# Substitutions in a minibinder against pyridoxine 5'-phosphate synthase

The target was pyridoxine 5'-phosphate synthase from *Anaplasma marginale*.

Target sequence: MQLGVNVDHVATLRNLRSTAYPDVVRIASKAVECGADFITVHLREDRRHIRDGDVFALKKHLAVPLNLEMAATREMLEIAKKVAPRYVCLVPEKREEITTESGVDAKGMFEILAPVVSDLRQSGIGVTLFIEPEKEQVDYAKKLCADKVELHVGAYCLSKSQGELERIANAAAYSHEQGMECHAGHGIDYGTAATIATIRHVSALNVGHFLICESLLHGVGSAVRNMKKIILEQRHNA

Starting binder: MEYTHTPEQERLIERFRQLLRDSGFSEAQIERLISVLRRVPDPAAQVRKMLGDFYSDAAVDAFLAQ

Predicted structure:
């Protein structure tokens, strides 16, 4: 199982102090050295944390794939084509939200999403949709020709209920049946990572705020190594 | 074991709490980080350790000197 590390919160710390530190590229590079298999950043239209320069610098300097989270807008599409990340993950974006609170509605936004997915794929960029763990959302991600889905696991991470875990497992199995790679993200900590890692068809976890908090406690290297160890142990024992 | 800290040390702890709050950390995350400071005799040294991956020594020095 692969580990994606979202470094948006590093940029939040930097921007608050209007300084060159923390350096997003340096922290991302440390995460890669310590087990991150890809790096995720969300370039928001309002640039409240990640800036355009961060995205270009990451693409230039990283030894692992860059996963660019973005809204399905013309501005973001043109930026993605210039950056040429390995992957784009399409997420919803509302100005008043601090973080992304839900997945995209692949059904309701189909007409908006379809031309963006098509253009990204024609440009050689792999496309992930960040969706709720629902069969219908997986169906529409397939109809959009997405290469991957990322399941929003926030409801499970909050409640830890067996019912929410089963929703994730069922959506992951269905994504596999549809020929799409399946990732999971949002709200993951060490405990929920261990449990989600037992789900057969989830191939990667994308972890952000929790790892940055752990990095303040224990250092970036220690936090990332521990998360990677947890993920690998669950897959080897499964 | 929690230590009794000086007024200057308590002011530092509050500056660090505000940095975290302004950076979008949850109250639960903030409390985890602050509880570590409560359990050490020198919270300034602990803050330096926590910020060391993220900030230059000069930036940490400036933060601690406020």
């Amino acid at each position: 199982m692969q580990l994606g590390v979202n470094v948006d919160h590093v940029a939040t710390l930097r921007n608050l102090r209007s300084t060159a530190y923390p350096d997003v590229v340096r922290i991302a590079s440390k995460a890669v050295e310590c087990g991150a298999d890809f790096i995720t950043v969300h370039l928001r239209e309002d640039r409240r944390h990640i800036r355009d320069g961060d995205v270009f610098a990451l693409k230039k300097h990283l030894a692992v794939p860059l996963n660019l989270e973005m809204a399905a807008t013309r501005e973001m599409l043109e930026i993605a084509k210039k950056v040429a990340p390995r992957y784009v993950c399409l997420v919803p974006e509302k100005r008043e939200e601090i973080t992304t609170e839900s997945g995209v509605d692949a059904k309701g936004m189909f007409e908006i999403l379809a031309p963006v997915v098509s253009d990204l794929r024609q440009s050689g960029i792999g496309v992930t949709l960040f969706i709720e763990p629902e069969k219908e959302q997986v169906d529409y991600a397939k109809k959009l020709c997405a290469d991957k889905v990322e399941l929003h696991v926030g409801a499970y991470c909050l409640s830890k209920s067996q019912g929410e875990l089963e929703r994730i497992a069922n959506a992951a199995a269905y994504s596999h049946e549809q020929g799409m790679e399946c990732h999971a993200g949002h709200g993951i900590d060490y405990g929920t990572a261990a449990t989600i890692a037992t789900i057969r068809h989830v191939s990667a976890l994308n972890v952000g705020h929790f790892l940055i908090c752990e990095s303040l406690l224990h250092g970036v290297g220690s936090a990332v190594r521990n998360m990677k160890k947890i993920i690998l142990e669950q897959r080897h024992n499964a | 074991m929690e230590y009794t800290h000086t007024p200057e040390q308590e002011r530092l702890i509050e500056r660090f709490r505000q940095l975290l709050r302004d950076s979008g950390f949850s109250e639960a995350q903030i409390e985890r980080l602050i509880s570590v400071l409560r359990r050490v005799p020198d919270p300034a040294a602990q803050v330096r350790k926590m910020l060391g991956d993220f900030y230059s020594d000069a930036a940490v020095d400036a933060f601690l000197a406020q």

Every structure and binding outcome here was predicted by computation, and none was measured.

## 1. L19E/D53V/F54R

Predicted binding after L19E/D53V/F54R: sharply reduced. In the parent, the starting binder, Phe54 lay against target Leu13, Pro22, Ile212, Ser215, Leu216 and Val220. Binder Asp53 formed a salt bridge with target Lys30 and hydrogen bonds to Arg26 and Val220, while binder Leu19 rested on target Arg17.

The mutant could not be placed reliably. Putting a charged arginine into the largely nonpolar Phe54 site was a plausible cause, though any of the substitutions could have contributed.

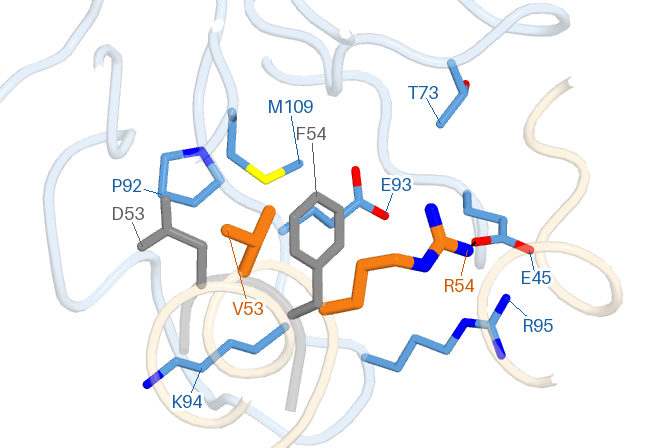
F54R and D53V near target Glu45, Glu93 and Arg95, with the parent overlaid on the new pose (old side chains gray, new ones orange, target residues blue). Dashes in these pictures mark polar contacts in a single prediction; some don't hold up in repeat predictions, and the text doesn't count them.

## 2. D22W/D53Q/F63Q

The D22W/D53Q/F63Q change seemed to hurt modelled binding badly. Binder Asp22 and Phe63 had only grazed target Leu16 and Arg17, respectively. Glutamine at binder position 53 could still hydrogen-bond in principle, but lacked the charge to pair with target Lys30. With no dependable pose, that loss remained only one possible explanation.

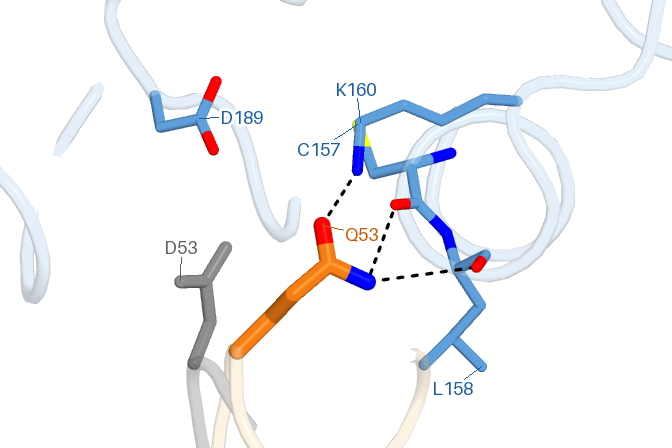
D53Q near target Cys157, Leu158 and Lys160, with the parent overlaid on the new pose.

## 3. I30V/M50F/D53E

By the model's reckoning, I30V/M50F/D53E was a much weaker binder than the parent. Binder Ile30 had made no lasting target contact, and Met50 had leaned on target Leu216. Glutamate kept the charge at position 53, but its extra methylene may have spoiled the hydrogen-bond geometry. Alternatively, a rigid ring may have fitted poorly in place of flexible Met50. The uncertain pose could not distinguish these ideas.

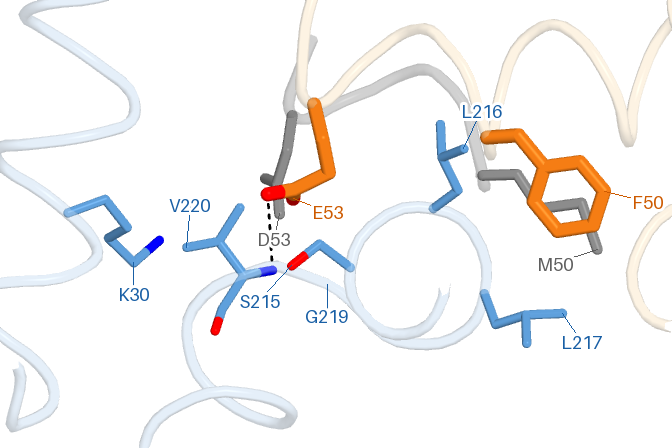
D53E and M50F with target Lys30, Leu216 and Val220.

## 4. S23V/Q29M/F54Y

With S23V/Q29M/F54Y in place, predicted binding was far weaker than for the parent. Binder Ser23 had touched target Leu13 and made a backbone hydrogen bond to His9, while binder Gln29 had met target Cys213. No convincing complex emerged. The tyrosine hydroxyl may have been costly to bury, and β-branched valine may have suited the first helix poorly.

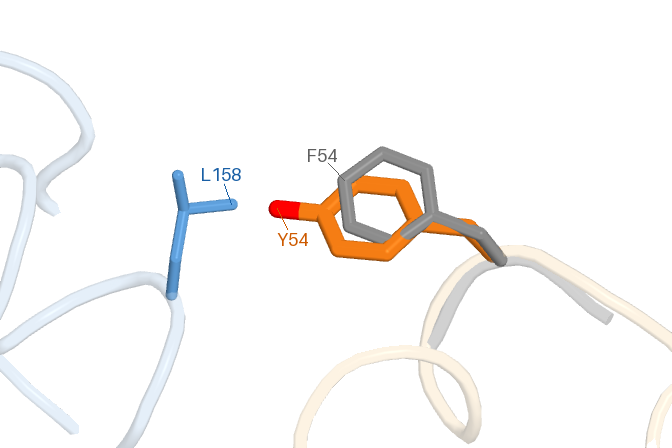
F54Y near target Leu158, with the parent superimposed on the new pose.

## 5. L19W/F54L/S56V

Logged L19W/F54L/S56V. Computed affinity: much worsened. Binder Ser56 had sat against target Tyr21, but the mutant's contacts were too uncertain to read. Leucine kept position 54 hydrophobic while giving up the ring. Arginine, tyrosine and leucine there had all accompanied large losses, suggesting a site fitted to phenylalanine, although none was tested alone.

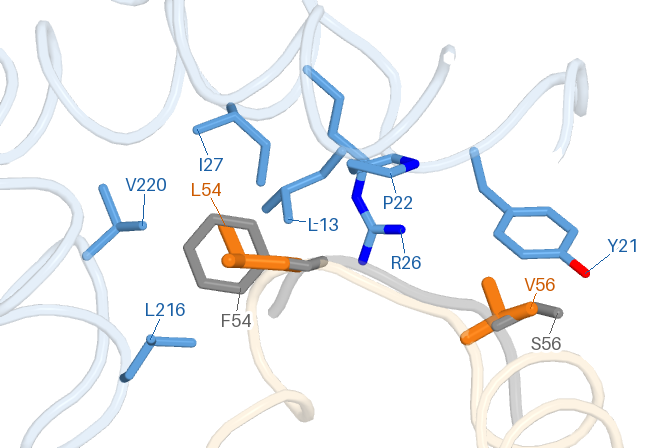
F54L and S56V with target Leu13, Tyr21, Pro22 and Leu216.

## 6. L19D/L20F/Q29Y

Expected binding after L19D/L20F/Q29Y: greatly reduced. The binder lacked a reliable pose even with Asp53 and Phe54 intact. Aromatic rings replaced Leu20, which had brushed target Leu216, and Gln29, beside target Cys213, so crowding was possible. As in the earlier glutamate and tryptophan mutants, losing the fit of binder Leu19 against target Arg17 may also have mattered.

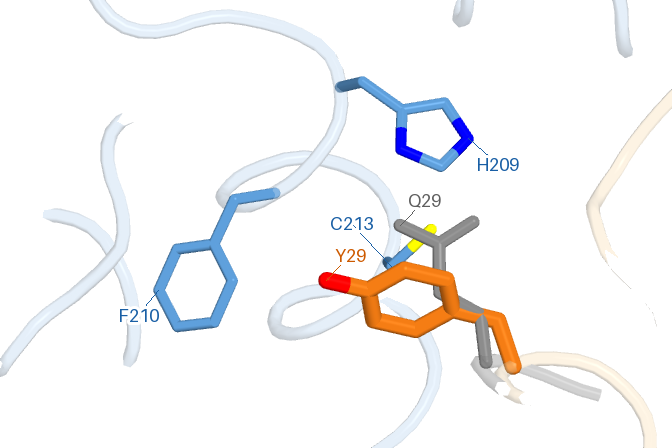
Q29Y with target His209, Phe210 and Cys213.

## 7. I30V/L33Q/M50F

The I30V/L33Q/M50F change appeared to hurt predicted binding. Binder Leu33 had nestled against target Cys213, Leu216 and Leu217, a greasy surface probably ill suited to polar glutamine. However, the mutant's placement was doubtful, and it shared I30V/M50F with mutant 3, so the loss could not be assigned to L33Q alone.

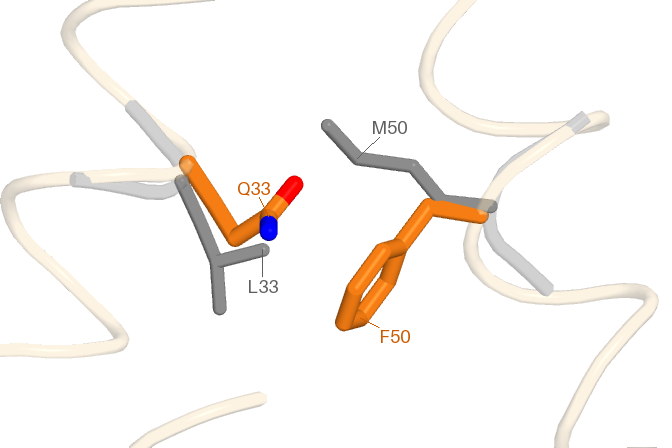
L33Q and M50F, with the parent overlaid on the new pose and no target residue near enough to draw.

## 8. Q46R

By the model's reckoning, Q46R was a stronger binder than the parent. Gln46, in the binder's third helix, had no persistent partner on the target, whereas Arg46 hydrogen-bonded to the backbone of target Leu217. Carbonyls near the end of a helix often lack partners, and the longer arginine probably reached one. This mutant became the parent.

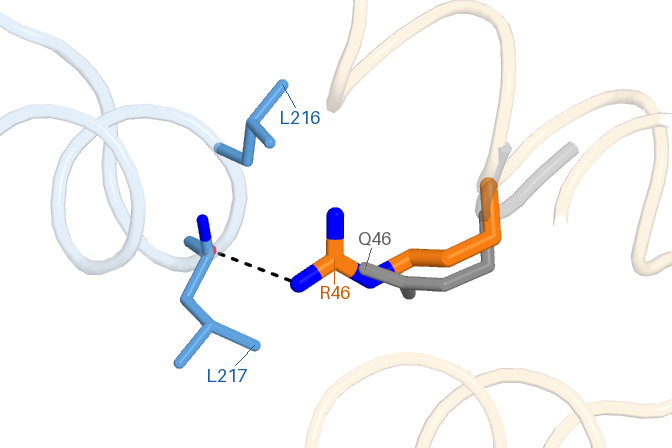
Q46R with target Leu216 and Leu217.

## 9. S56P/A58E/V60I

With S56P/A58E/V60I added, modelled binding was stronger than for the parent. Binder Pro56 lay against target Tyr21, as serine had, while positions 58 and 60 in the fourth helix made no consistent target contact before or after. Proline may have stiffened the loop and offered the aromatic ring a better nonpolar surface, but its contribution was not isolated. All three substitutions were carried forward.

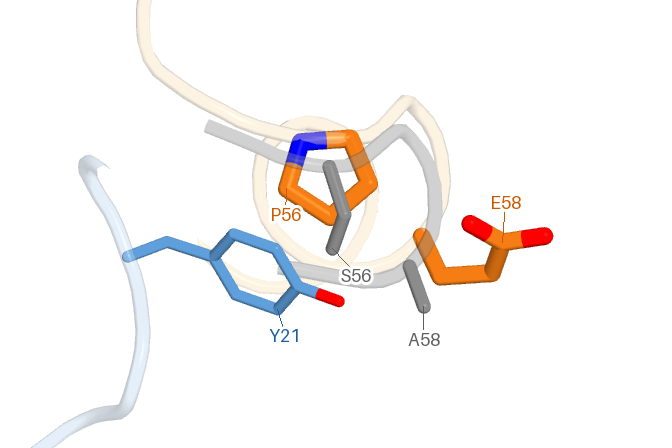
S56P and A58E with target Tyr21.

## 10. D22E

Logged D22E. Predicted affinity: about maintained. The longer Glu22 side chain settled against target Leu16, which aspartate had only skimmed. Elsewhere, binder Asp53 lost its backbone hydrogen bond to target Arg26. These changes may have cancelled, or both may have been minor. The parent was retained.

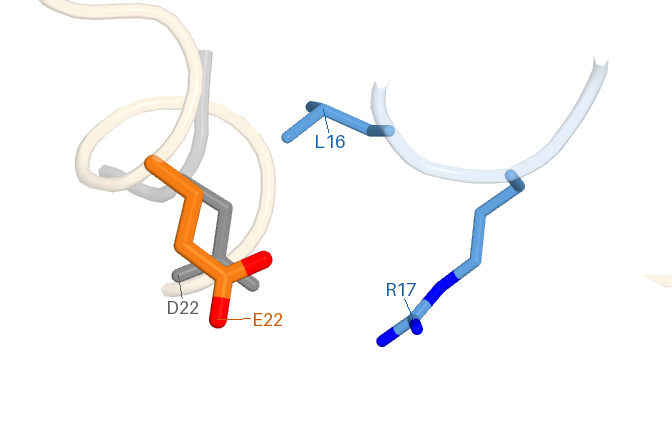
D22E with target Leu16 and Arg17.

## 11. D53M

Computed binding after D53M: severely reduced. Binder Asp53 had hydrogen-bonded to target Arg26 and the Val220 backbone, whereas Met53 lay against target Leu216, Leu217 and His218. The disturbance spread: binder Arg46 and Gln29 lost hydrogen bonds to target Leu217 and His209, respectively, and binder Ser23 left target Leu13.

New contacts from binder Gly24, Tyr55 and Gln66 evidently did not compensate. This single substitution suggested that the short, charged aspartate held the interface in register, consistent with the losses in mutants carrying valine, glutamine or glutamate there.

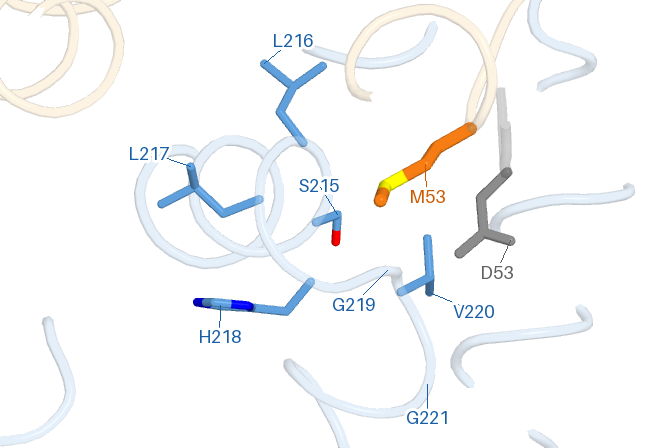
D53M with target Leu216, Leu217, His218 and Val220.

## 12. I30V/V36A

The I30V/V36A change seemed to help predicted binding slightly. Both substitutions trimmed side chains in the binder's second helix. Position 30 still had no regular target contact, and Ala36 scarcely reached target Leu217, against which valine had packed. The contacts did not explain the small gain. This mutant became the parent.

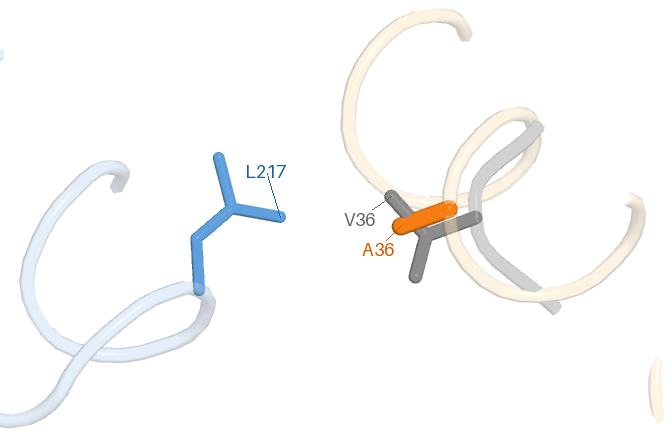
V36A with target Leu217.

## 13. D22E

In the model's estimate, D22E on the updated parent bound about as well as that parent. This time Asp22 rested on target Leu16 and Glu22 lost the contact, roughly the reverse of mutant 10. That contact therefore appeared to matter little, and aspartate stayed.

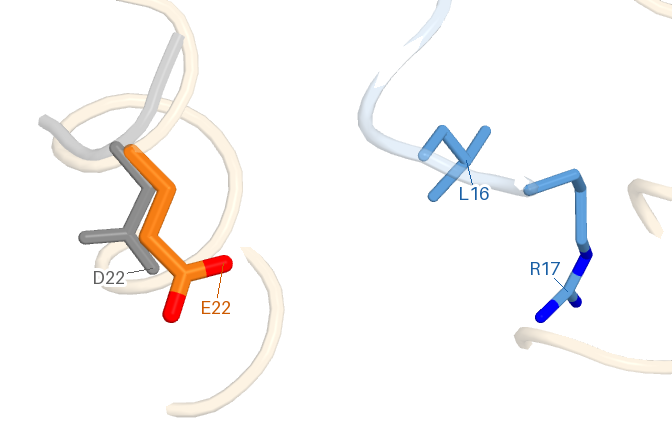
D22E beside target Leu16 and Arg17.

## 14. R32V/L33F/P56Y

With R32V/L33F/P56Y in place, binding was predicted to be far weaker than for the parent. Binder Val32 gave up arginine's salt bridge with target Glu214, and binder Tyr56 left target Tyr21 for a glancing contact with Asp23. Binder Phe33 kept leucine's partners.

Elsewhere, binder Phe25 shifted from target Ile212 and Leu216 toward Leu13 and His209, and binder Ser23 lost its hydrogen bond to target His9. The missing charge pair and displaced packing probably both contributed, and the mutant was dropped.

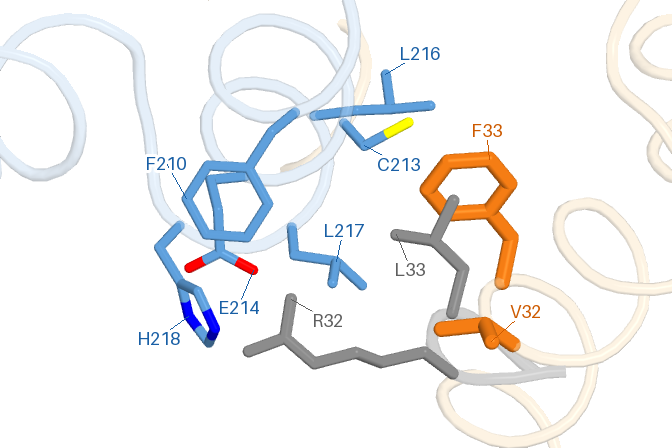
L33F and R32V with target Cys213, Glu214, Leu216 and Leu217.

## Final design and what the predictions favored

The best design was mutant 12, carrying I30V/V36A/Q46R/S56P/A58E/V60I. It was predicted to bind far better than the starting binder, with moderate confidence in its interface.

Final binder: MEYTHTPEQERLIERFRQLLRDSGFSEAQVERLISALRRVPDPAARVRKMLGDFYPDEAIDAFLAQ

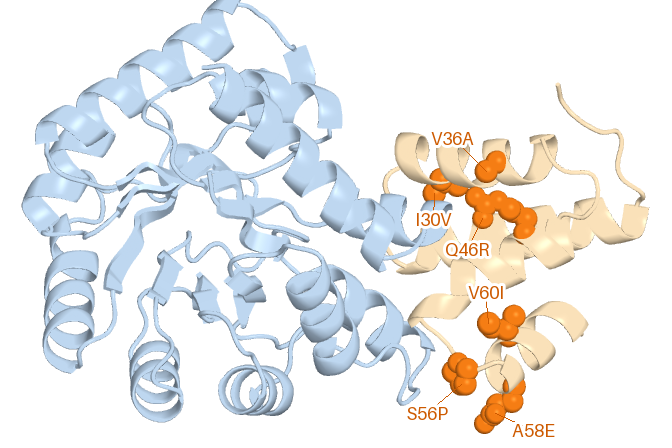
The final complex, with the target pale blue, the binder pale orange and side chains that differ from the start as orange spheres.

The predictions favored hydrophobic cover for the target helix spanning Ile212 to Leu217, supplied by binder Phe25, Leu33, Met50 and Phe54, the last also reaching target Leu13, Pro22, Ile27 and Val220. Alongside, the rings of binder Tyr55 and Pro56 met target Tyr21.

Around that patch, they favored well-placed polar groups. Single substitutions supported binder Asp53, facing target Arg26, Lys30 and the Val220 backbone, and binder Arg46, reaching the target Leu217 backbone. Support was less direct for binder Arg32 opposite target Glu214, and for the small binder Ser23 beside target His9.

Binder position 22 accepted either acidic residue. The predictions argued against methionine at 53 and, on the evidence of combined substitutions only, against other replacements of Asp53 or changes to Leu19, Gln29, Leu33, Met50 and Phe54.